Engineer: The target is a PilZ domain-containing protein from Paenibacillus: MNLRKEPFRYLFTEPHPCLLELTEFNGTPVSSKPAEAVLINLSKGGCKIVSGLNLHADTNQVVVKLHLPLTETPILCPATIQWQRAQDSTRFEYGLQFQLPPSEKERILVDLRTLAAERKIVVE

The starting design is a 70-residue minibinder: DEDEEELKKAFKAFKDLIEIFEQMGVPPDAIRDIKKKVKIAIDNPESSSETVEKLKSLIKELVEFMADSQ

A model of the two together, with the target as the first chain:
């Protein structure tokens, strides 16, 4: 039995592209070009994505900057990878926890309302 | 060898980071050069602690290369 905790999670009704950049690896600052990923679900505190990249986050501490194009202006969101799961040899799921101050998390909630009004998300 | 566990962790982390950058399209020449330096460091073990420091230095070199790439 899964007990859902606040905040609510919202599922995208269609694939929702996003970008990620590697910003830390085991405490060492790093830099990468943006790479493509797909948003699966989203809350004010985190999200699940799918990527073609194996980031090896099962054995390393990986921090990324996620480009969330929820509206016209993407939200730039520092996030830690909490877990990874291989779907197959070329696709990997990641659970991300946002490292945002409360005001930026409220901005995500505002954008979620817009997406809901456009019927692009549903409550999971 | 006293620091063998730390050496294994450093080598694994290095391999993982190299694979990440390869997936992201880092030029093969730059990766090949760094892999050669790692192999030399491993094949010429003056001490485990010196090898760990060399691996950390090579990771830093790779990160700096990525920051400079177009």
């Amino acid at each position: 039995m899964n007990l859902r905790k606040e905040p609510f999670r919202y599922l995208f009704t269609e694939p929702h592209p996003c970008l990620l950049e590697l910003t830390e690896f085991n405490g060492t600052p790093v830099s990468s070009k943006p790479a493509e990923a797909v948003l699966i679900n989203l809350s004010k505190g985190g999200c699940k994505i799918v990527s073609g990249l194996n980031l090896h986050a099962d054995t390393n501490q990986v921090v990324v900057k996620l480009h969330l194009p929820l509206t016209e202006t993407p939200i730039l969101c520092p996030a830690t990878i909490q877990w990874q799961r291989a779907q197959d040899s070329t696709r990997f799921e990641y659970g991300l926890q946002f490292q945002l101050p409360p005001s930026e998390k409220e901005r995500i909630l505002v954008d979620l309302r817009t997406l809901a009004a456009e019927r692009k998300i549903v409550v999971e | 060898d006293e620091d063998e566990e730390e050496l294994k962790k450093a080598f694994k982390a290095f391999k993982d980071l190299i694979e990440i950058f390869e997936q992201m399209g880092v030029p093969p020449d730059a990766i090949r050069d760094i892999k050669k330096k790692v192999k030399i460091a491993i094949d010429n073990p003056e001490s485990s602690s010196e090898t760990v420091e060399k691996l950390k230095s090579l990771i830093k070199e790779l990160v700096e290369f990525m920051a400079d790439s177009q």

Where do they meet?

Analyst: Mostly on target loops. From the binder's first helix, Leu17, Ile20 and Met24 cover a patch formed by target Phe25, Ser32, Leu53, Leu55 and His56. Binder Lys12, Asp16, Glu19 and Gln23 hydrogen-bond along target Asn54, His56, Thr59 and Asn60, while Val63, on the third helix, rests against target Val30. All structures and binding effects here are computed, not measured. Each step mutates the parent, meaning the best design so far, and is compared with it.

Engineer: Does Ala67Gln reduce the binder's affinity for the target?

Analyst: No, predicted affinity seems steady. Ala67, on the third helix, has no lasting contact with the target, and the longer glutamine only grazes target Ser31. The parent stays.

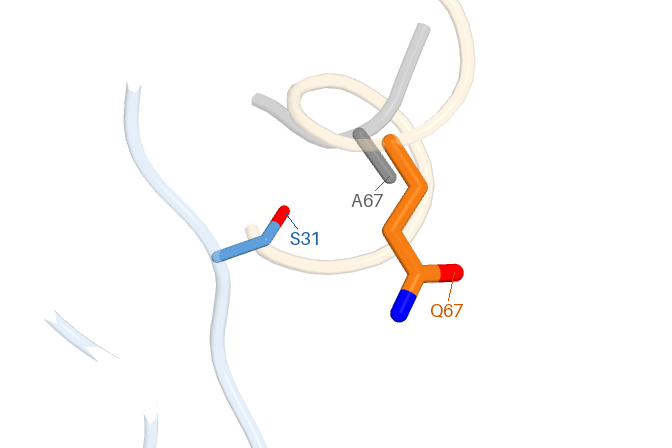
Ala67Gln beside target Ser31, with the old side chain gray, the new one orange and target residues blue, as in all the close-ups. The close-ups each come from a single predicted structure, whose polar contacts are dashed; the text goes by what most predictions agree on, which may be fewer bonds.

Engineer: Good or bad for binding: Ala67Phe?

Analyst: Neither, by the prediction, so alanine stays. The ring does pack against target Ser31, but a small polar serine offers little greasy surface to bury, which may be why the contact brings no gain.

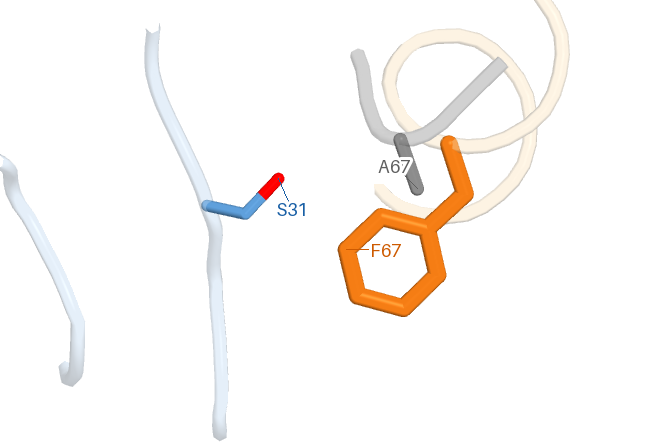
Ala67Phe with target Ser31.

Engineer: Tell me whether Asp16Gln leaves the binder binding better or worse than the parent.

Analyst: Better in the model, and this becomes the parent. Asp16, on the first helix, lies against target His56 and hydrogen-bonds to it and Asn60. Glutamine still packs on His56 and bonds to Asn60, and now reaches target Thr59, while binder Lys12 loses its bond there. A longer amide that both donates and accepts hydrogen bonds plausibly suits this polar loop, at least in this parent.

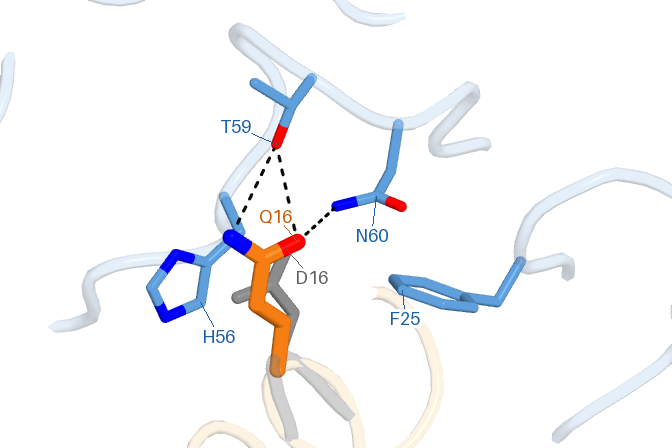
Asp16Gln with target Phe25, His56, Thr59 and Asn60.

Engineer: Do Phe21Leu and Ile59His together reduce affinity?

Analyst: Yes, predicted affinity falls sharply, and both are dropped. Phe21, on the first helix, brushes target Leu22 and Ser31, and leucine loses that touch. On the third helix, Ile59 skims target Thr28 and Val30, whereas histidine packs against Thr28. These small shifts hardly explain the loss. Shrinking one hydrophobic residue and making another polar might disturb the binder's own packing.

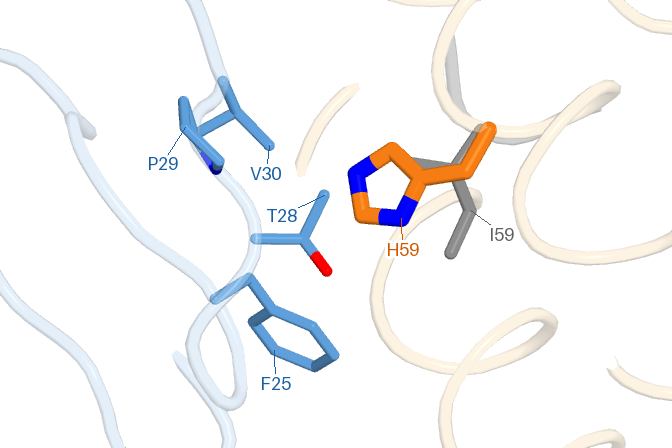
Ile59His with target Phe25, Thr28, Pro29 and Val30.

Engineer: Good or bad for binding: Met24Phe with Val63Phe?

Analyst: Bad, the prediction says, so the parent stands. Met24 lies against target Ser32 and Leu53, and phenylalanine adds Lys33 and Ala35. At binder position 63, the ring keeps target Val30 and adds Ser31. More contact need not mean a better fit: rigid rings may sit less comfortably than flexible methionine and compact valine, though either could be responsible.

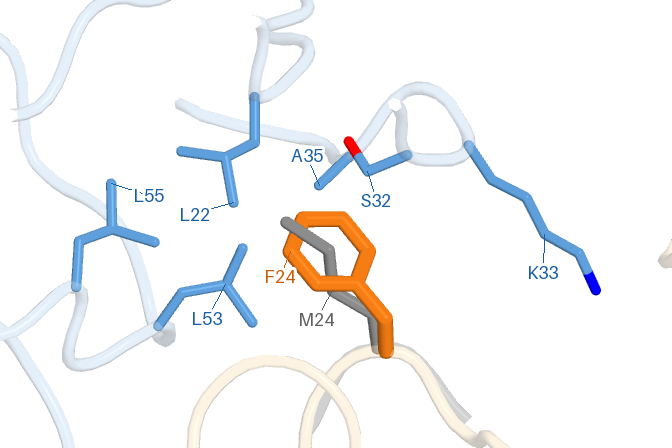
Met24Phe with target Leu22, Ser32, Lys33, Ala35, Leu53 and Leu55.

Engineer: Is binding better or worse with Leu17Trp and Ile20Val?

Analyst: Far worse, as modelled, and neither is kept. Tryptophan packs on target Phe25, as Leu17 does. Ile20 spans target Phe25, Leu55 and His56, but the shorter valine misses His56. Elsewhere, binder Phe21 and Met24 pick up target Val30 and Leu22, and Gln70 bonds to the target's Ser31 backbone. That suggests a shifted fit, perhaps from crowding at 17 or underfilling at 20.

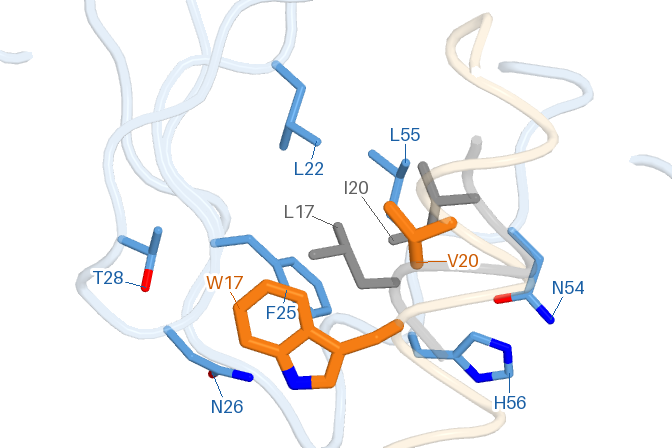
Ile20Val and Leu17Trp with target residues including Leu22, Phe25, Leu55 and His56.

Engineer: Does the pair Val26Tyr and Gln70Asn reduce affinity?

Analyst: No, computed affinity seems to increase, and both enter the parent. Neither Val26, in the loop after the first helix, nor Gln70, at the chain's end, holds the target steadily. Tyr26 packs on target Lys33 and hydrogen-bonds to its backbone. Asn70 bonds to target Ser31 and the backbones of Ser31 and Lys33, and lies against Ser32 and Lys33. Exposed loop backbone offers partners for hydroxyls and amides, which probably explains the pair's gain.

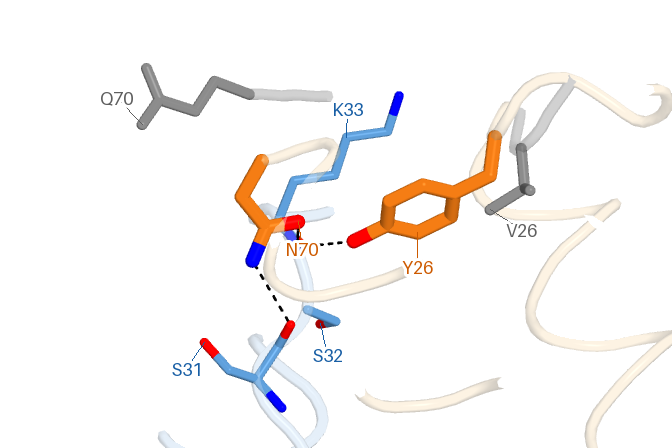
Gln70Asn and Val26Tyr with target Ser31, Ser32 and Lys33.

Engineer: Good or bad for binding: Lys12Arg plus Ser69Phe?

Analyst: Neither, in the prediction, and the parent is unchanged. Arginine settles against target Thr59, which Lys12 only brushes. Ser69, late in the third helix, has no steady partner, and phenylalanine just grazes target Lys33. Binder Met66 meanwhile loses its packing on target Ser32. These look like minor trades at the rim.

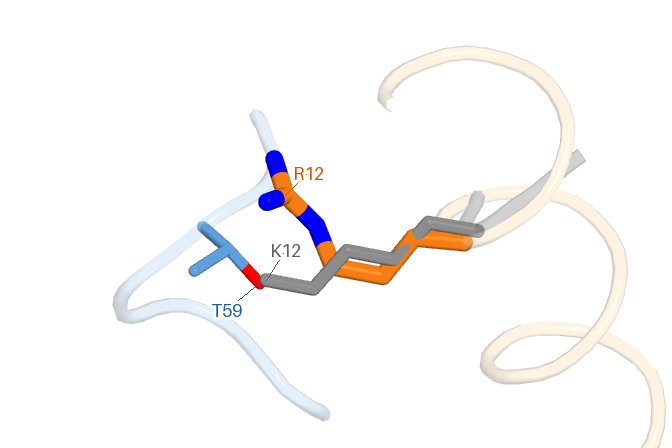
Lys12Arg with target Thr59.

Engineer: Tell me whether Gln16Ile with Gln23Asn binds better or worse than the parent.

Analyst: Much worse, by the prediction, so both glutamines stay. In this parent, Gln16 hydrogen-bonds to target His56, Thr59 and Asn60. Isoleucine packs on Phe25 and His56 but cannot make those bonds. Gln23 lies along target Leu53 and Asn54 and bonds to the Asn54 backbone, while the shorter asparagine scarcely reaches Leu53. Binder Glu19, Val63 and Asn70 also lose contacts, though Phe21 gains some. The likely cost is the loss of polar anchors along the first helix.

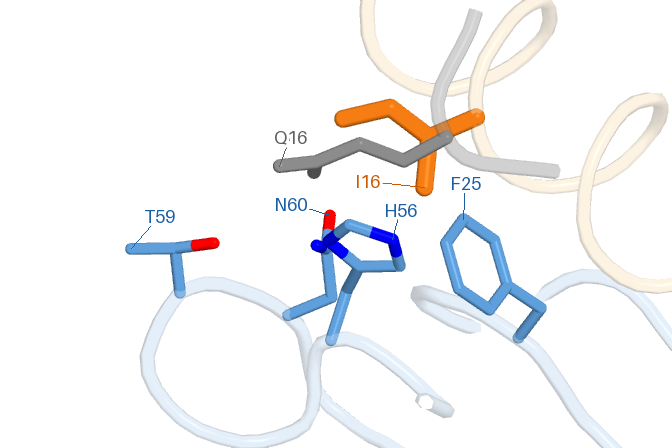
Gln16Ile with target Phe25, His56, Thr59 and Asn60.

Engineer: Do Leu17Ile and Asn70Ile reduce affinity?

Analyst: Yes, modelled affinity drops steeply, and both are discarded. Ile17 still packs on target Phe25, but Ile70 loses all of asparagine's hold on target Ser31, Ser32 and Lys33, and binder Met66 leaves Ser32. A hydrocarbon side chain cannot replace those hydrogen bonds, making position 70 the obvious suspect, although isoleucine's branching at 17 could also suit the helix less well.

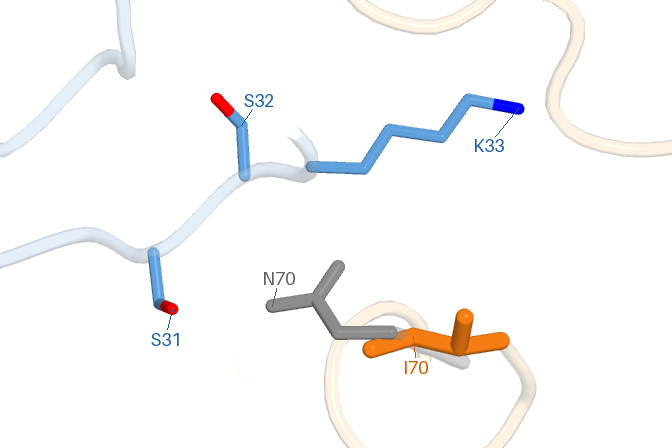
Asn70Ile with target Ser31, Ser32 and Lys33.

Engineer: Good or bad for binding: Phe14Leu, Glu19Asp and Ser69Phe?

Analyst: Good, as predicted, and all three carry forward. Binder position 14, on the first helix, makes no steady target contact with either residue. Asp19 keeps glutamate's hydrogen bond to target His56, and Phe69 gains a glancing touch on target Lys33. Binder Met66 stops packing on target Ser32, and Asn70 on Lys33. The contacts don't explain the gain, and no single mutation can claim it.

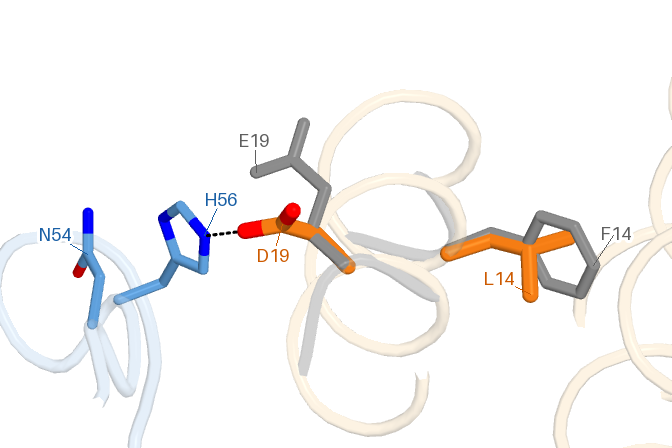
Glu19Asp and Phe14Leu with target Asn54 and His56.

Engineer: Is binding better or worse with Ile20Tyr, Gln23Tyr and Met24Trp?

Analyst: Predicted binding is far worse, and the parent stays. The original residues cover target Phe25, Ser32 and the stretch from Leu53 to His56. The variant cannot be placed on the target reliably, so its contacts are unknown. Three large rings so close together may overfill the middle of the interface.

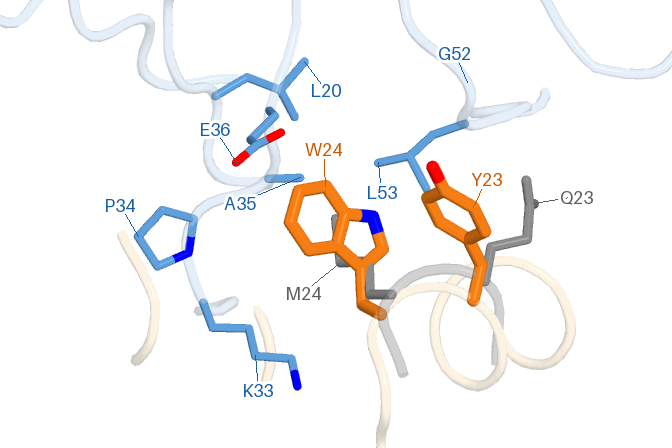
Met24Trp and Gln23Tyr, with the variant laid onto the parent's pose, near target residues including Lys33, Pro34, Ala35 and Leu53.

Engineer: Does Ile20Tyr with Tyr26Trp reduce affinity?

Analyst: Yes, a large decrease is predicted, so neither is kept. Tyr20 retains target Leu55 but leaves Phe25 and His56 for Leu22 and Ser32, hydrogen-bonding to the serine. Trp26 still packs on target Lys33 but lacks tyrosine's bond to its backbone. Binder Asn70 loses that backbone too, and Met24 slides from target Ser32 toward Lys33 and Ala35. Both the central packing and the loop contacts seem disturbed. Every variant replacing Ile20 so far fares badly, though each carries other mutations.

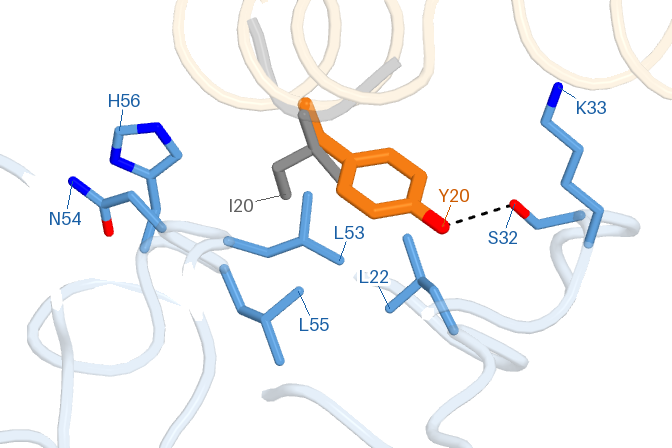
Ile20Tyr with target residues including Leu22, Ser32, Leu55 and His56.

Engineer: Good or bad for binding: Val38Thr and Ile59Val?

Analyst: Good in the model, giving a new parent. Position 38, on the binder's second helix, has no steady target contact before or after. Val59 packs on target Thr28, which isoleucine only skims, and binder Asn70 regains its packing on target Lys33. The pair may let the binder settle more snugly, but these changes don't show which mutation matters.

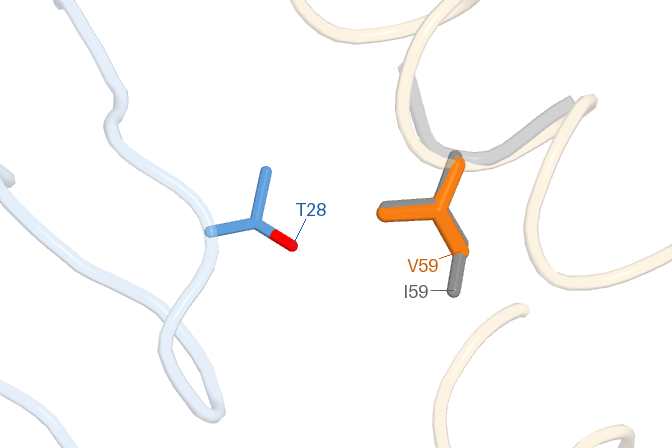
Ile59Val with target Thr28.

Engineer: Tell me whether going back with Gln16Asp makes binding better or worse.

Analyst: Neither; predicted binding looks about equal, and glutamine stays. Aspartate keeps the bonds to target His56 and Asn60, and binder Lys12 takes over target Thr59. Binder Val59 and Asn70 lose their packing on target Thr28 and Lys33. Glutamine's earlier advantage thus seems to depend on the surrounding sequence, and either polar residue serves here.

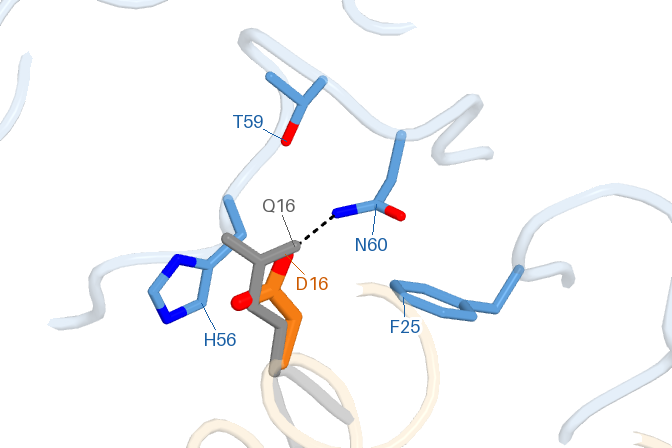
Gln16Asp with target Phe25, His56, Thr59 and Asn60.

Engineer: Do Ile31Leu and Glu50Lys reduce affinity?

Analyst: Yes, computed affinity seems to decrease, and both are dropped. These positions, on the binder's second and third helices, have no steady target contact in either form. Binder Met24 gains a backbone hydrogen bond to target Lys33, while Val59 and Asn70 lose packing on target Thr28 and Lys33. The preceding step tolerates those same losses, so the cause is unclear; altered internal packing or the charge reversal might contribute.

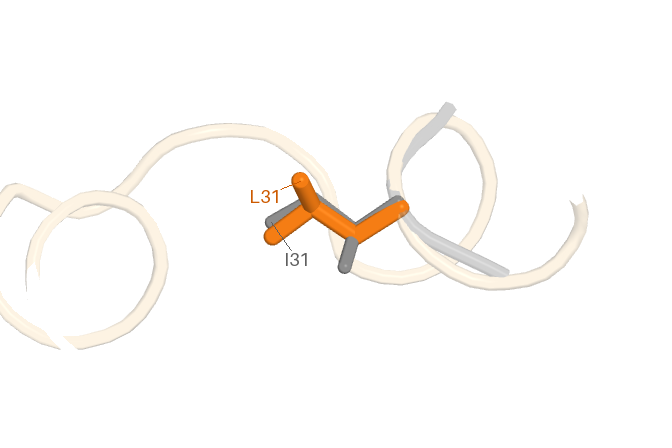
Ile31Leu, with no target residue close enough to be drawn.

Engineer: Good or bad for binding: Asp3Glu and Phe11His?

Analyst: Neither, according to the prediction, and the parent remains. Both sit early in the first helix, where old and new side chains alike make no lasting contact with the target.

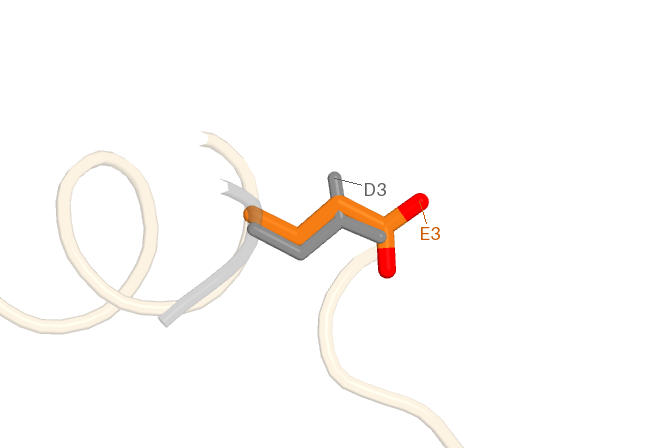
Asp3Glu, with no target residue near enough to show.

Engineer: Is binding better or worse on going back with Val59Ile?

Analyst: Neither; modelled binding is about equal, so valine stays. Packing on target Thr28 fades to a light touch at no apparent cost. That suggests the earlier paired gain owes little to Val59 alone and may involve binder Thr38, through an effect the contacts don't reveal.

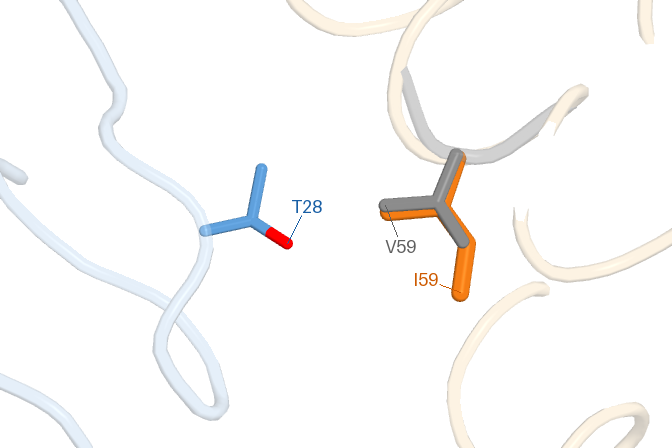
Val59Ile with target Thr28.

Engineer: Which design comes out best overall?

Analyst: The one carrying Phe14Leu, Asp16Gln, Glu19Asp, Val26Tyr, Val38Thr, Ile59Val, Ser69Phe and Gln70Asn. It is predicted to bind far better than the start, with a confidently modelled interface. Its sequence is: DEDEEELKKAFKALKQLIDIFEQMGYPPDAIRDIKKKTKIAIDNPESSSETVEKLKSLVKELVEFMADFN

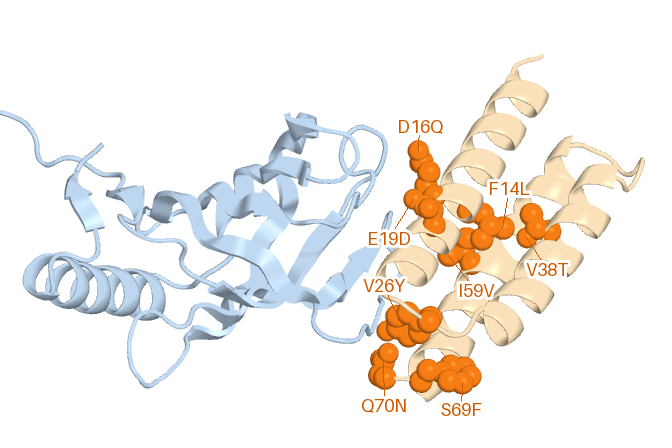
The whole final complex, with the target pale blue, the binder pale orange and side chains that differ from the start as orange spheres.

Engineer: What does this target want from a binder?

Analyst: The predictions favor a hydrophobic center of moderately sized side chains: binder Leu17 on target Phe25, Ile20 across Phe25, Leu55 and His56, and Met24 on Ser32 and Leu53. Alongside, binder Val63 covers target Val30, and valine or isoleucine serves at binder position 59, near target Thr28.

Around that center, they favor hydrogen-bonding groups. On one side, that means glutamine or aspartate at binder position 16 for target His56 and Asn60, an acidic residue at 19 for His56, and glutamine's reach at 23 for the Asn54 backbone. On the other, binder Tyr26 and Asn70 hold the target loop from Ser31 to Lys33.

They disfavor crowding the center with aromatic rings, shortening binder Ile20 or Gln23, and making positions 16 or 70 hydrophobic, though those warnings all come from combined mutations. Extra contact at the rim, as at binder position 67, brings little by itself.